The starting design is an antibody Fv that sits against a lysine-rich helical patch on its target, a putative Se/S carrier protein-like domain-containing protein from Fusobacteriaceae.

Target sequence: MRSETFCLIAADSTHQIMKLEKLILENNIKVRIIPVPKEVTANCGLSIKFDVSDLKKIKSLIQNDNKKDDFDFCLYNVEKSRLKKQITKI

Starting design: VH: QVQLVQSGAEVKKPGSSVKVSCKASGYTFTNYDIHWVRQAPGQGLEWIGVIYTNYGLAAYNQKFKGRATITADKSTSTAYMELSSLRSEDTAVYYCARAPANDDDPDDYFDVWGQGTLVTVSS VL: QIQLTQSPSSLSASVGDRVTITCSASSSVNYLYWYQQKPGKAPKAWIYKTSNLDSGVPSRFSGSGSGTDYTLTISSLQPEDFATYYCQQDHTSPITFGGGTKVEIK

Structure prediction before any mutation:
Amino acid sequence: MRSETFCLIAADSTHQIMKLEKLILENNIKVRIIPVPKEVTANCGLSIKFDVSDLKKIKSLIQNDNKKDDFDFCLYNVEKSRLKKQITKI
Amino acid sequence: QVQLVQSGAEVKKPGSSVKVSCKASGYTFTNYDIHWVRQAPGQGLEWIGVIYTNYGLAAYNQKFKGRATITADKSTSTAYMELSSLRSEDTAVYYCARAPANDDDPDDYFDVWGQGTLVTVSS
Amino acid sequence: QIQLTQSPSSLSASVGDRVTITCSASSSVNYLYWYQQKPGKAPKAWIYKTSNLDSGVPSRFSGSGSGTDYTLTISSLQPEDFATYYCQQDHTSPITFGGGTKVEIK
């Protein structure tokens, strides 16, 4: 088996991605920075890879930290295998 | 009246699969996530995974990843757990349980449990 | 993952006794949850977010603790309280439970 399922957080700002990663790590949630997939945006950039089991906690951290209309984070579910890659917005 | 009603007991051979259903009633299905927890005879509780009912996404305990599949059908308010490649050590009572799907105050507290489904795996 | 160690694994006490069950986490958690399970039955929600009694739970039950060390206390044990009690954490995935504490009435 070579399939993988994970979630991504993408934003237009590399600074915002790095800031959010710090917040998530301070809350003892394991995440990694990876390049944003081309299917998500035409722009080069960074994204945060995390396990779907942390979805509710991570959404709560985003909402509590950015408690304004100024939401620039988008979340995606990614399914990868040898034959397909599917990215679905959450 | 809030309740979770599970499908009946099953007897399975090693190497086969089982699919347990969990029918929710008395509440708005997408306001709660459905978790699956099992209990081997005379032992404690072991978390299998969850279906996030409002997102349609499942998360799994790494121990069961690759063998467990958790799904939900919103139109029937029913969650399912399928466990494949069964072994004798998979003999257990399988429970579904609900937890609030509130993103503002996330909380995996299982306030309502199904009655349990005994799955027996024997040669 | 976070291990929860319950102590004692079983105990025997008389009606009217004060009973204390401990749950120790391998690393700090924000909250702890407790469930009561009687033989042949599903677990029942009992205490949420460390100290809040679920609906219908008698006031002789209480929960306390923080960090890694948590307790469930029964101030005056009653015959209907014999059961197995499980603690649970939801701080990190996977969700884990303690091994249970079986409470028996003498």

H: and L: mark the heavy and light chains, and target residues have no prefix. Numbering runs sequentially along each chain rather than following an antibody scheme. Every structure and binding outcome here is a computed prediction, not a measurement.

H:D33 and H:D108 form salt bridges with K56, which also hydrogen bonds to the backbone of H:P100. In CDR-H2, H:Y52, H:Y55, H:L57 and H:A59 cover a surface around the hydrophobic V52, L55 and I90. CDR-H3 reaches K59 and S60, while CDR-L3 hydrogen bonds to K57 and S53. Each candidate is made from, and compared with, the best so far, called the working design.

The first candidate modifies the binder through H:P100D and L:L32I, and its predicted affinity falls. H:P100 holds K56 through its backbone, while L:L32 has no consistent target contact. The candidate cannot be placed reliably on the target, so there are no new contacts to show which substitution hurts.

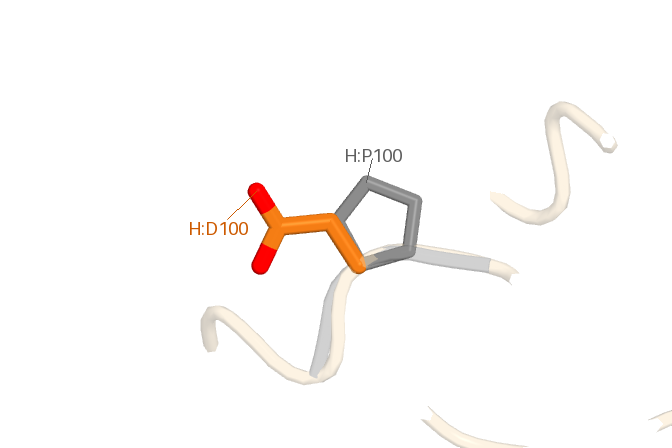
H:P100D, with the old side chain gray and the new one orange; target residues, blue in these close-ups, are too distant to appear here. Dashes in these pictures mark polar contacts in a single prediction; only those that persist from model to model count as bonds in the text.

H:P100L with L:T92S is predicted to be unfavorable for binding. L:T92 only grazes N28 and K57, and again no dependable arrangement emerges. Replacing proline can change a loop's shape, but that effect cannot be separated from the light-chain change.

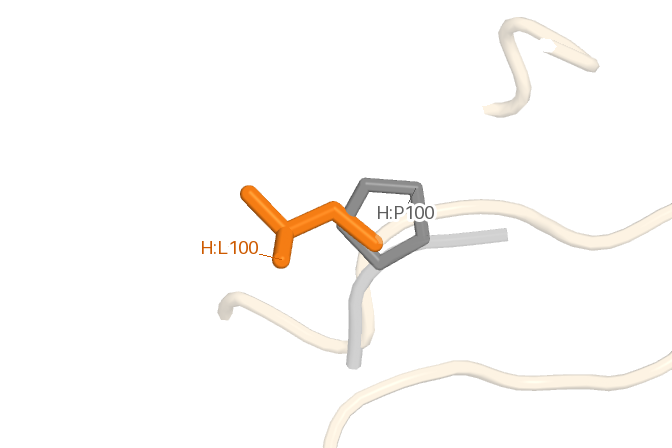
H:P100L, with no target residue near enough to draw.

For H:D103V with H:D104K, the prediction is a large improvement. H:V103 keeps the aspartate's contact with K59 and backbone hydrogen bond to S60. Position H:104 goes from brushing S60, Q63 and N64 to bonding with N64 through its backbone, while L:S93 loses its bond to S53. Shedding two carboxylates may lower the cost of stripping water from the loop, and valine suits the hydrocarbon stem of K59. Both substitutions enter the working design.

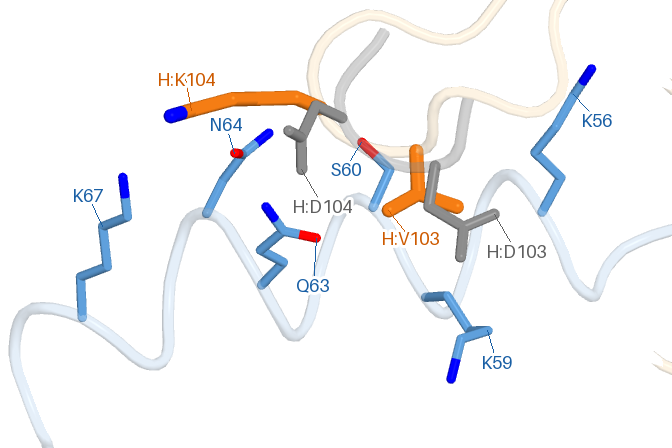
H:D103V and H:D104K beside K56, K59, S60, Q63, N64 and K67.

The model estimates that H:P106L with H:D108W greatly diminishes binding. H:P106 rests against K56 and S60, and H:D108 pairs with the charge of K56. Tryptophan cannot make that salt bridge, a plausible reason why the candidate finds no settled position, though losing the rigid proline may also matter.

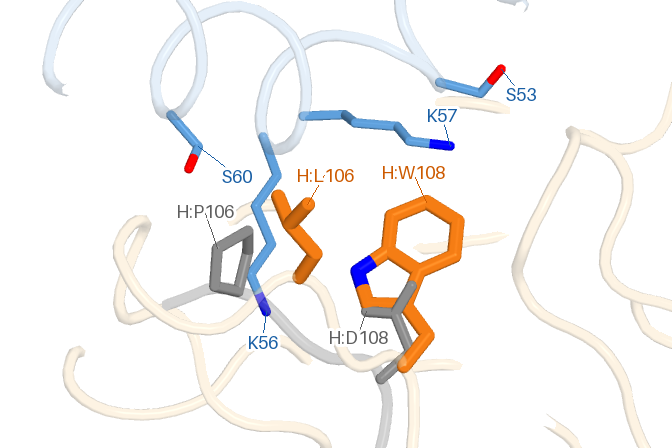
H:P106L and H:D108W with S53, K56, K57 and S60.

According to the structural model, H:Y55R with H:D108G sharply decreases binding. The tyrosine lies across L55, K59 and I90, so arginine would bring positive charge close to a lysine, while glycine deletes a salt bridge to K56. No reliable complex results. Two setbacks now implicate H:D108, although neither isolates it.

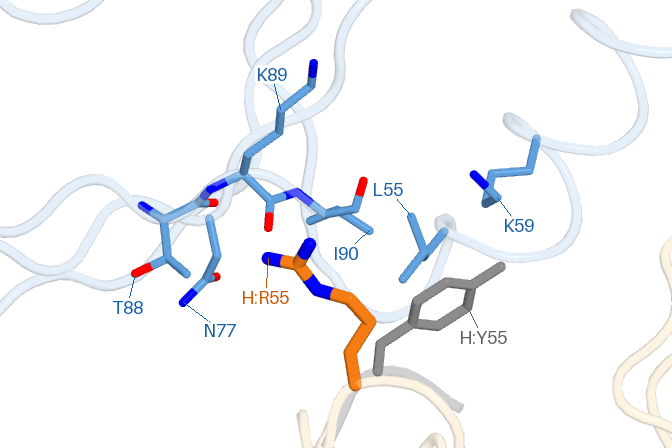
H:Y55R overlaid on the earlier design's pose, near L55, K59, N77 and I90.

With H:Y52K and H:A58V, predicted affinity falls steeply. H:Y52 contacts V52 and L55 and hydrogen bonds to the backbone of S53, whereas H:A58 hardly reaches V52. The new geometry is uncertain, but exchanging an aromatic ring for a charge on a hydrophobic patch is the likelier cause.

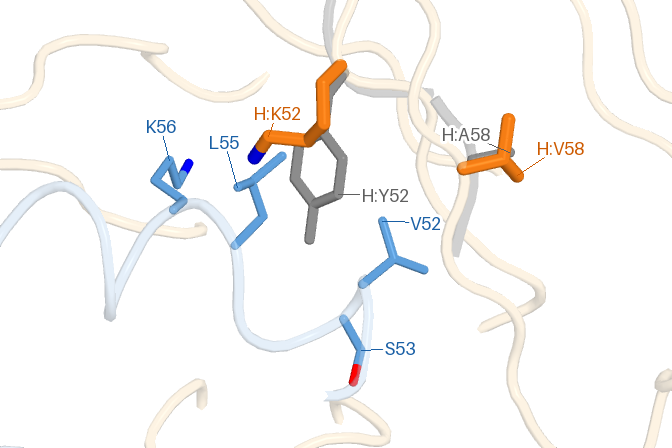
H:Y52K and H:A58V overlaid on the earlier design's pose, with V52, S53, L55 and K56.

H:P106T with L:H91Y is computed to be unfavorable for binding. L:Y91 keeps the backbone bond to K57 and adds a hydrogen bond to N28. However, H:T106 retains only the K56 contact, giving up S60, and H:D107 loses a backbone bond to K56. Proline may be shaping this stretch of loop, and one added hydrogen bond does not guarantee a net gain.

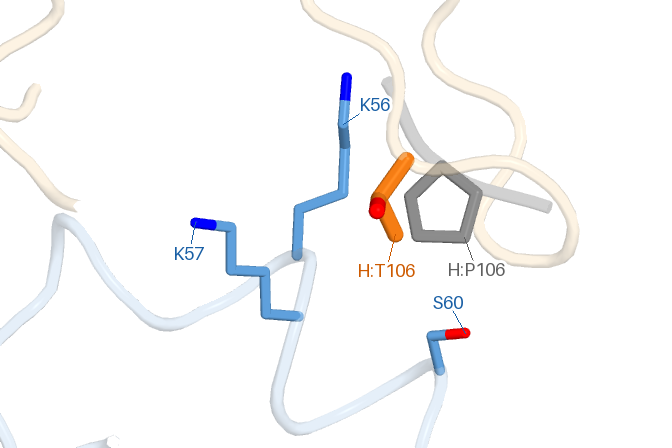
H:P106T next to K56, K57 and S60.

The predicted verdict on H:N102H with L:S93D is a large setback. The original residues only skim K56 and S53, respectively, and the candidate has no trustworthy placement. These contacts do not explain so large a loss.

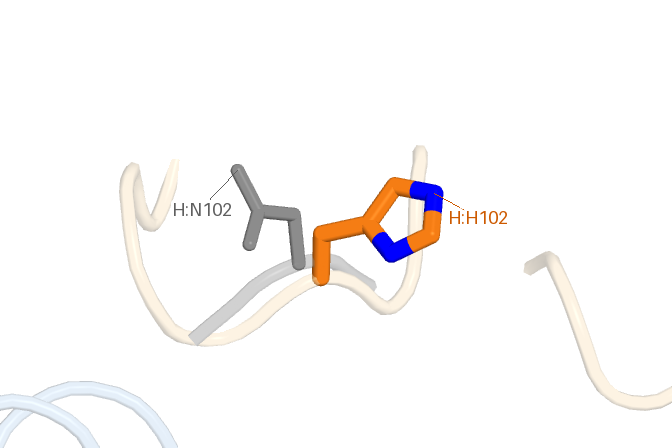
H:N102H, with no target residue within drawing distance.

The model estimates that H:Y55L with H:P100W diminishes binding. Leucine keeps I90 but loses the tyrosine's contacts with L55 and K59, while H:W100 preserves the backbone bond to K56. New hydrogen bonds, from H:Y52 to the V52 backbone and from L:S93 to S53, do not compensate. The tyrosine's broad reach seems useful, though the tryptophan may carry its own cost.

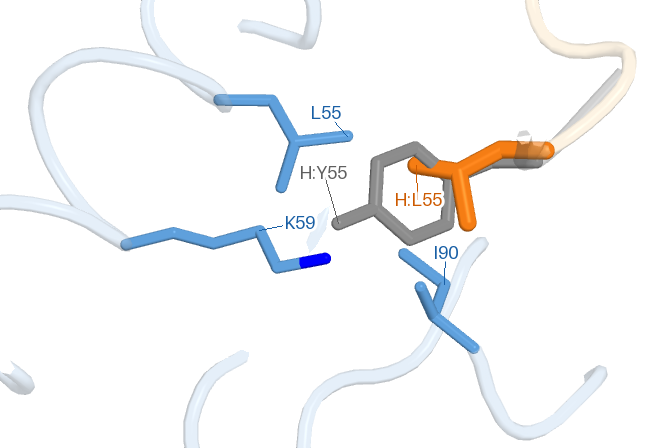
H:Y55L facing L55, K59 and I90.

In the structural model, H:P100D with L:H91Q increases binding. Both positions keep their backbone hydrogen bonds, to K56 and K57 respectively, so the contacts offer no clear explanation. Extra negative charge near K56 may help, but H:P100D also appears in the unsuccessful first candidate, so its partner or background matters. The working design takes both substitutions.

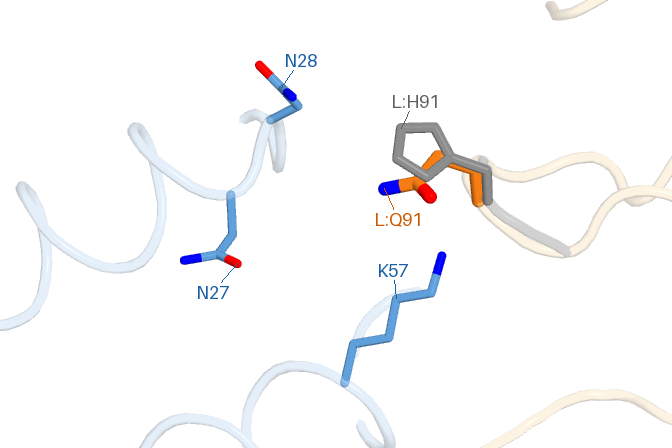
L:H91Q with N27, N28 and K57.

When the binder is modified through H:D33N and H:A101V, its expected affinity drops sharply. Asparagine is about the size of aspartate but lacks the charge for the K56 salt bridge. Valine adds bulk where alanine just reaches the same lysine. Either could explain why the model cannot settle on a complex.

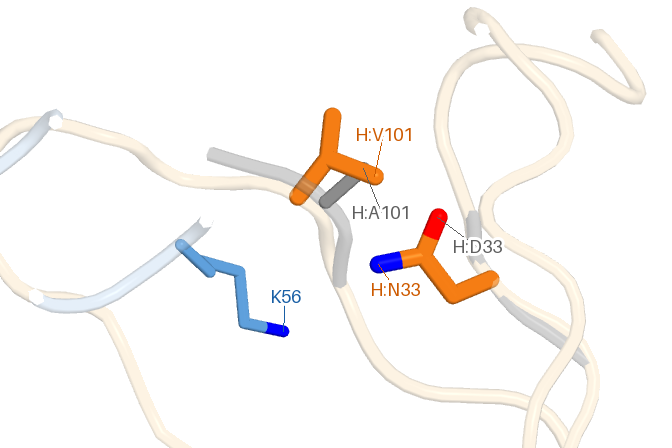
H:A101V and H:D33N overlaid on the earlier design's pose, around K56.

H:L57V with the reversion H:D100P is predicted to be strongly unfavorable. The shorter valine still meets V52 and N77 but loses I90. Proline keeps the backbone bond to K56, and H:Y52 regains contact with L55. Reduced hydrophobic reach and the lost charge near K56 are both possible causes.

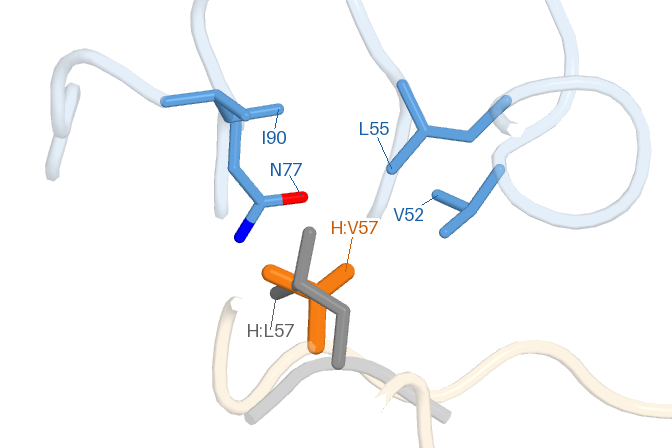
H:L57V among V52, L55, N77 and I90.

Taken together, H:Y52L, H:A59M, H:A101W and L:T92D are a large predicted setback. Beforehand, H:Y52 touches V52 and bonds to the S53 backbone, H:A59 fits against both, and H:A101 and L:T92 lightly contact K56 and K57, respectively. Afterward, no binding geometry is dependable. Losing the ring or enlarging two alanines could spoil the fit, but four simultaneous changes prevent assigning blame.

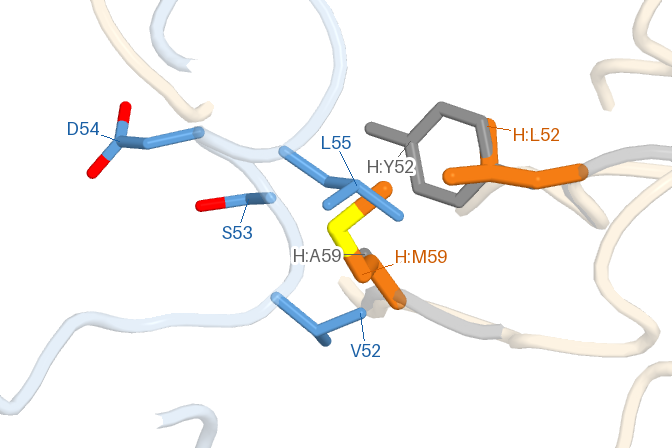
H:Y52L and H:A59M overlaid on the earlier design's pose, with V52, S53, D54 and L55.

By the model's estimate, H:L57H with H:A101V greatly weakens binding, leaving the antibody's position unresolved. Histidine is more polar than the leucine nestled against V52, N77 and I90, and may suit that surface poorly. H:A101V, beside K56, is also suspect, having now featured in two large losses.

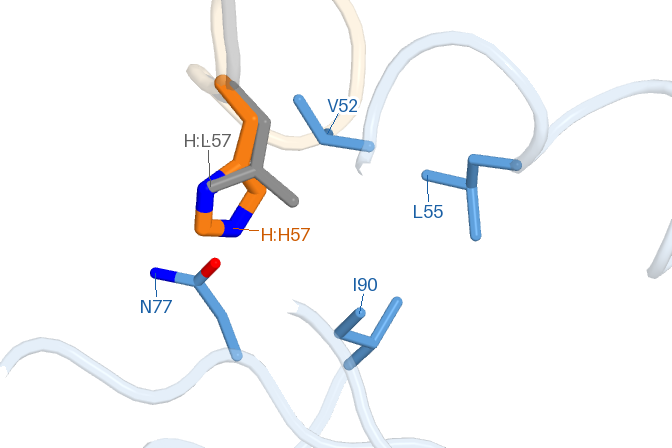
H:L57H overlaid on the earlier design's pose, near V52, L55, N77 and I90.

According to the structural model, combining H:N54Q, H:A58L, H:Y109F and L:N30K increases binding. Position H:58 only grazes V52 before and after, and the other three make no consistent target contact in either form. Meanwhile, H:Y52 loses its bond to S53, H:Y55 its packing with K59, and H:A59 its packing with V52. The contacts do not explain the gain, which may be indirect. All four join the working design.

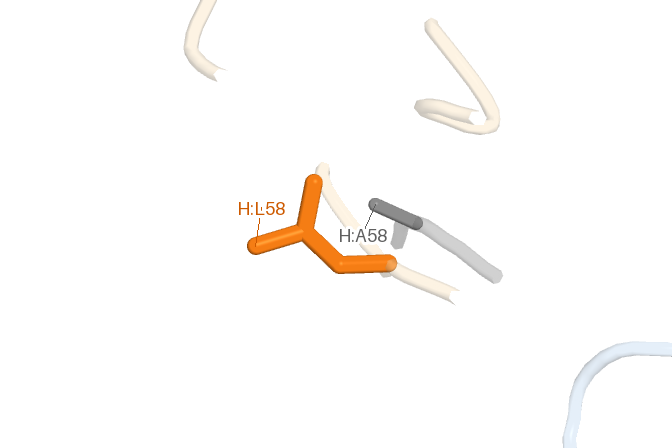
H:A58L, with no target residue close enough to show.

With H:A59L and H:A101W in place, computed affinity falls a long way. Both alanines make only glancing contacts, whereas leucine presses against V52 and S53, and tryptophan against L55, K56 and K59, with a backbone bond to K59. H:Y52, H:V103 and H:K104 gain contacts too. Yet H:Y55 loses L55, H:L57 loses V52, and H:D100 loses its bond to K56. The added bulk appears to displace interactions worth more than those it creates.

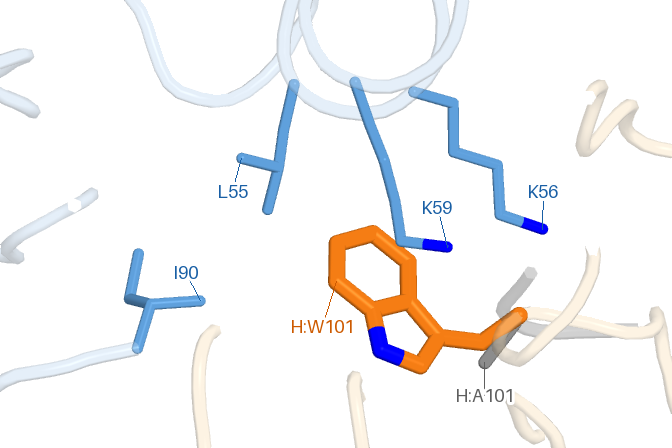
H:A101W with L55, K56, K59 and I90, the old binder overlaid on the new pose.

The best design overall carries H:N54Q, H:A58L, H:P100D, H:D103V, H:D104K, H:Y109F, L:N30K and L:H91Q. It is predicted to bind far better than the start, with a confidently modelled interface.

Final design: VH: QVQLVQSGAEVKKPGSSVKVSCKASGYTFTNYDIHWVRQAPGQGLEWIGVIYTQYGLLAYNQKFKGRATITADKSTSTAYMELSSLRSEDTAVYYCARADANVKDPDDFFDVWGQGTLVTVSS VL: QIQLTQSPSSLSASVGDRVTITCSASSSVKYLYWYQQKPGKAPKAWIYKTSNLDSGVPSRFSGSGSGTDYTLTISSLQPEDFATYYCQQDQTSPITFGGGTKVEIK

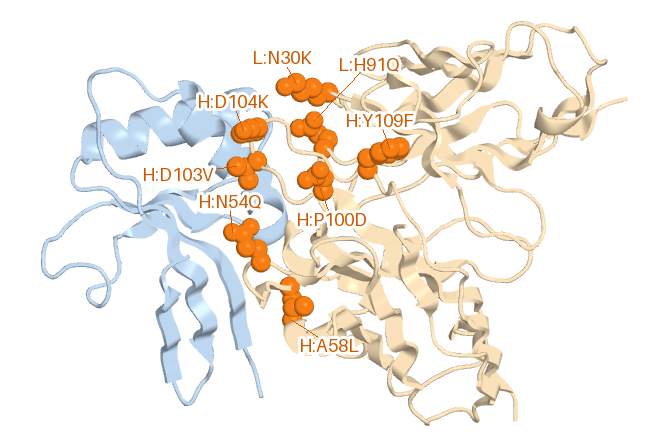
The whole final complex, with the target pale blue, the binder pale orange and side chains that differ from the start as orange spheres.

For this target, the predictions favor a binder built around K56, with carboxylates at H:33 and H:108 and backbone hydrogen bonds from H:D100 and H:D107. Beside that, they favor aromatic and aliphatic cover: H:Y52 on V52, H:Y55 on L55 and I90, and H:L57 on V52 and N77. Compact nonpolar residues suit the CDR-H3 tip, where H:V103 and H:P106 lie along K56, K59 and S60. L:D90 and L:Q91 hold K57 through their backbones, and the glutamine also bonds to the backbone of N27.

Because substitutions always come in groups here, individual preferences remain inferences. Still, the predictions argue against removing the K56 salt bridges, making the CDR-H2 contact residues shorter or more polar, and enlarging H:A59 or H:A101. They favor acidic side chains close to K56 rather than spread across the loop tip, however rich in lysine the target looks.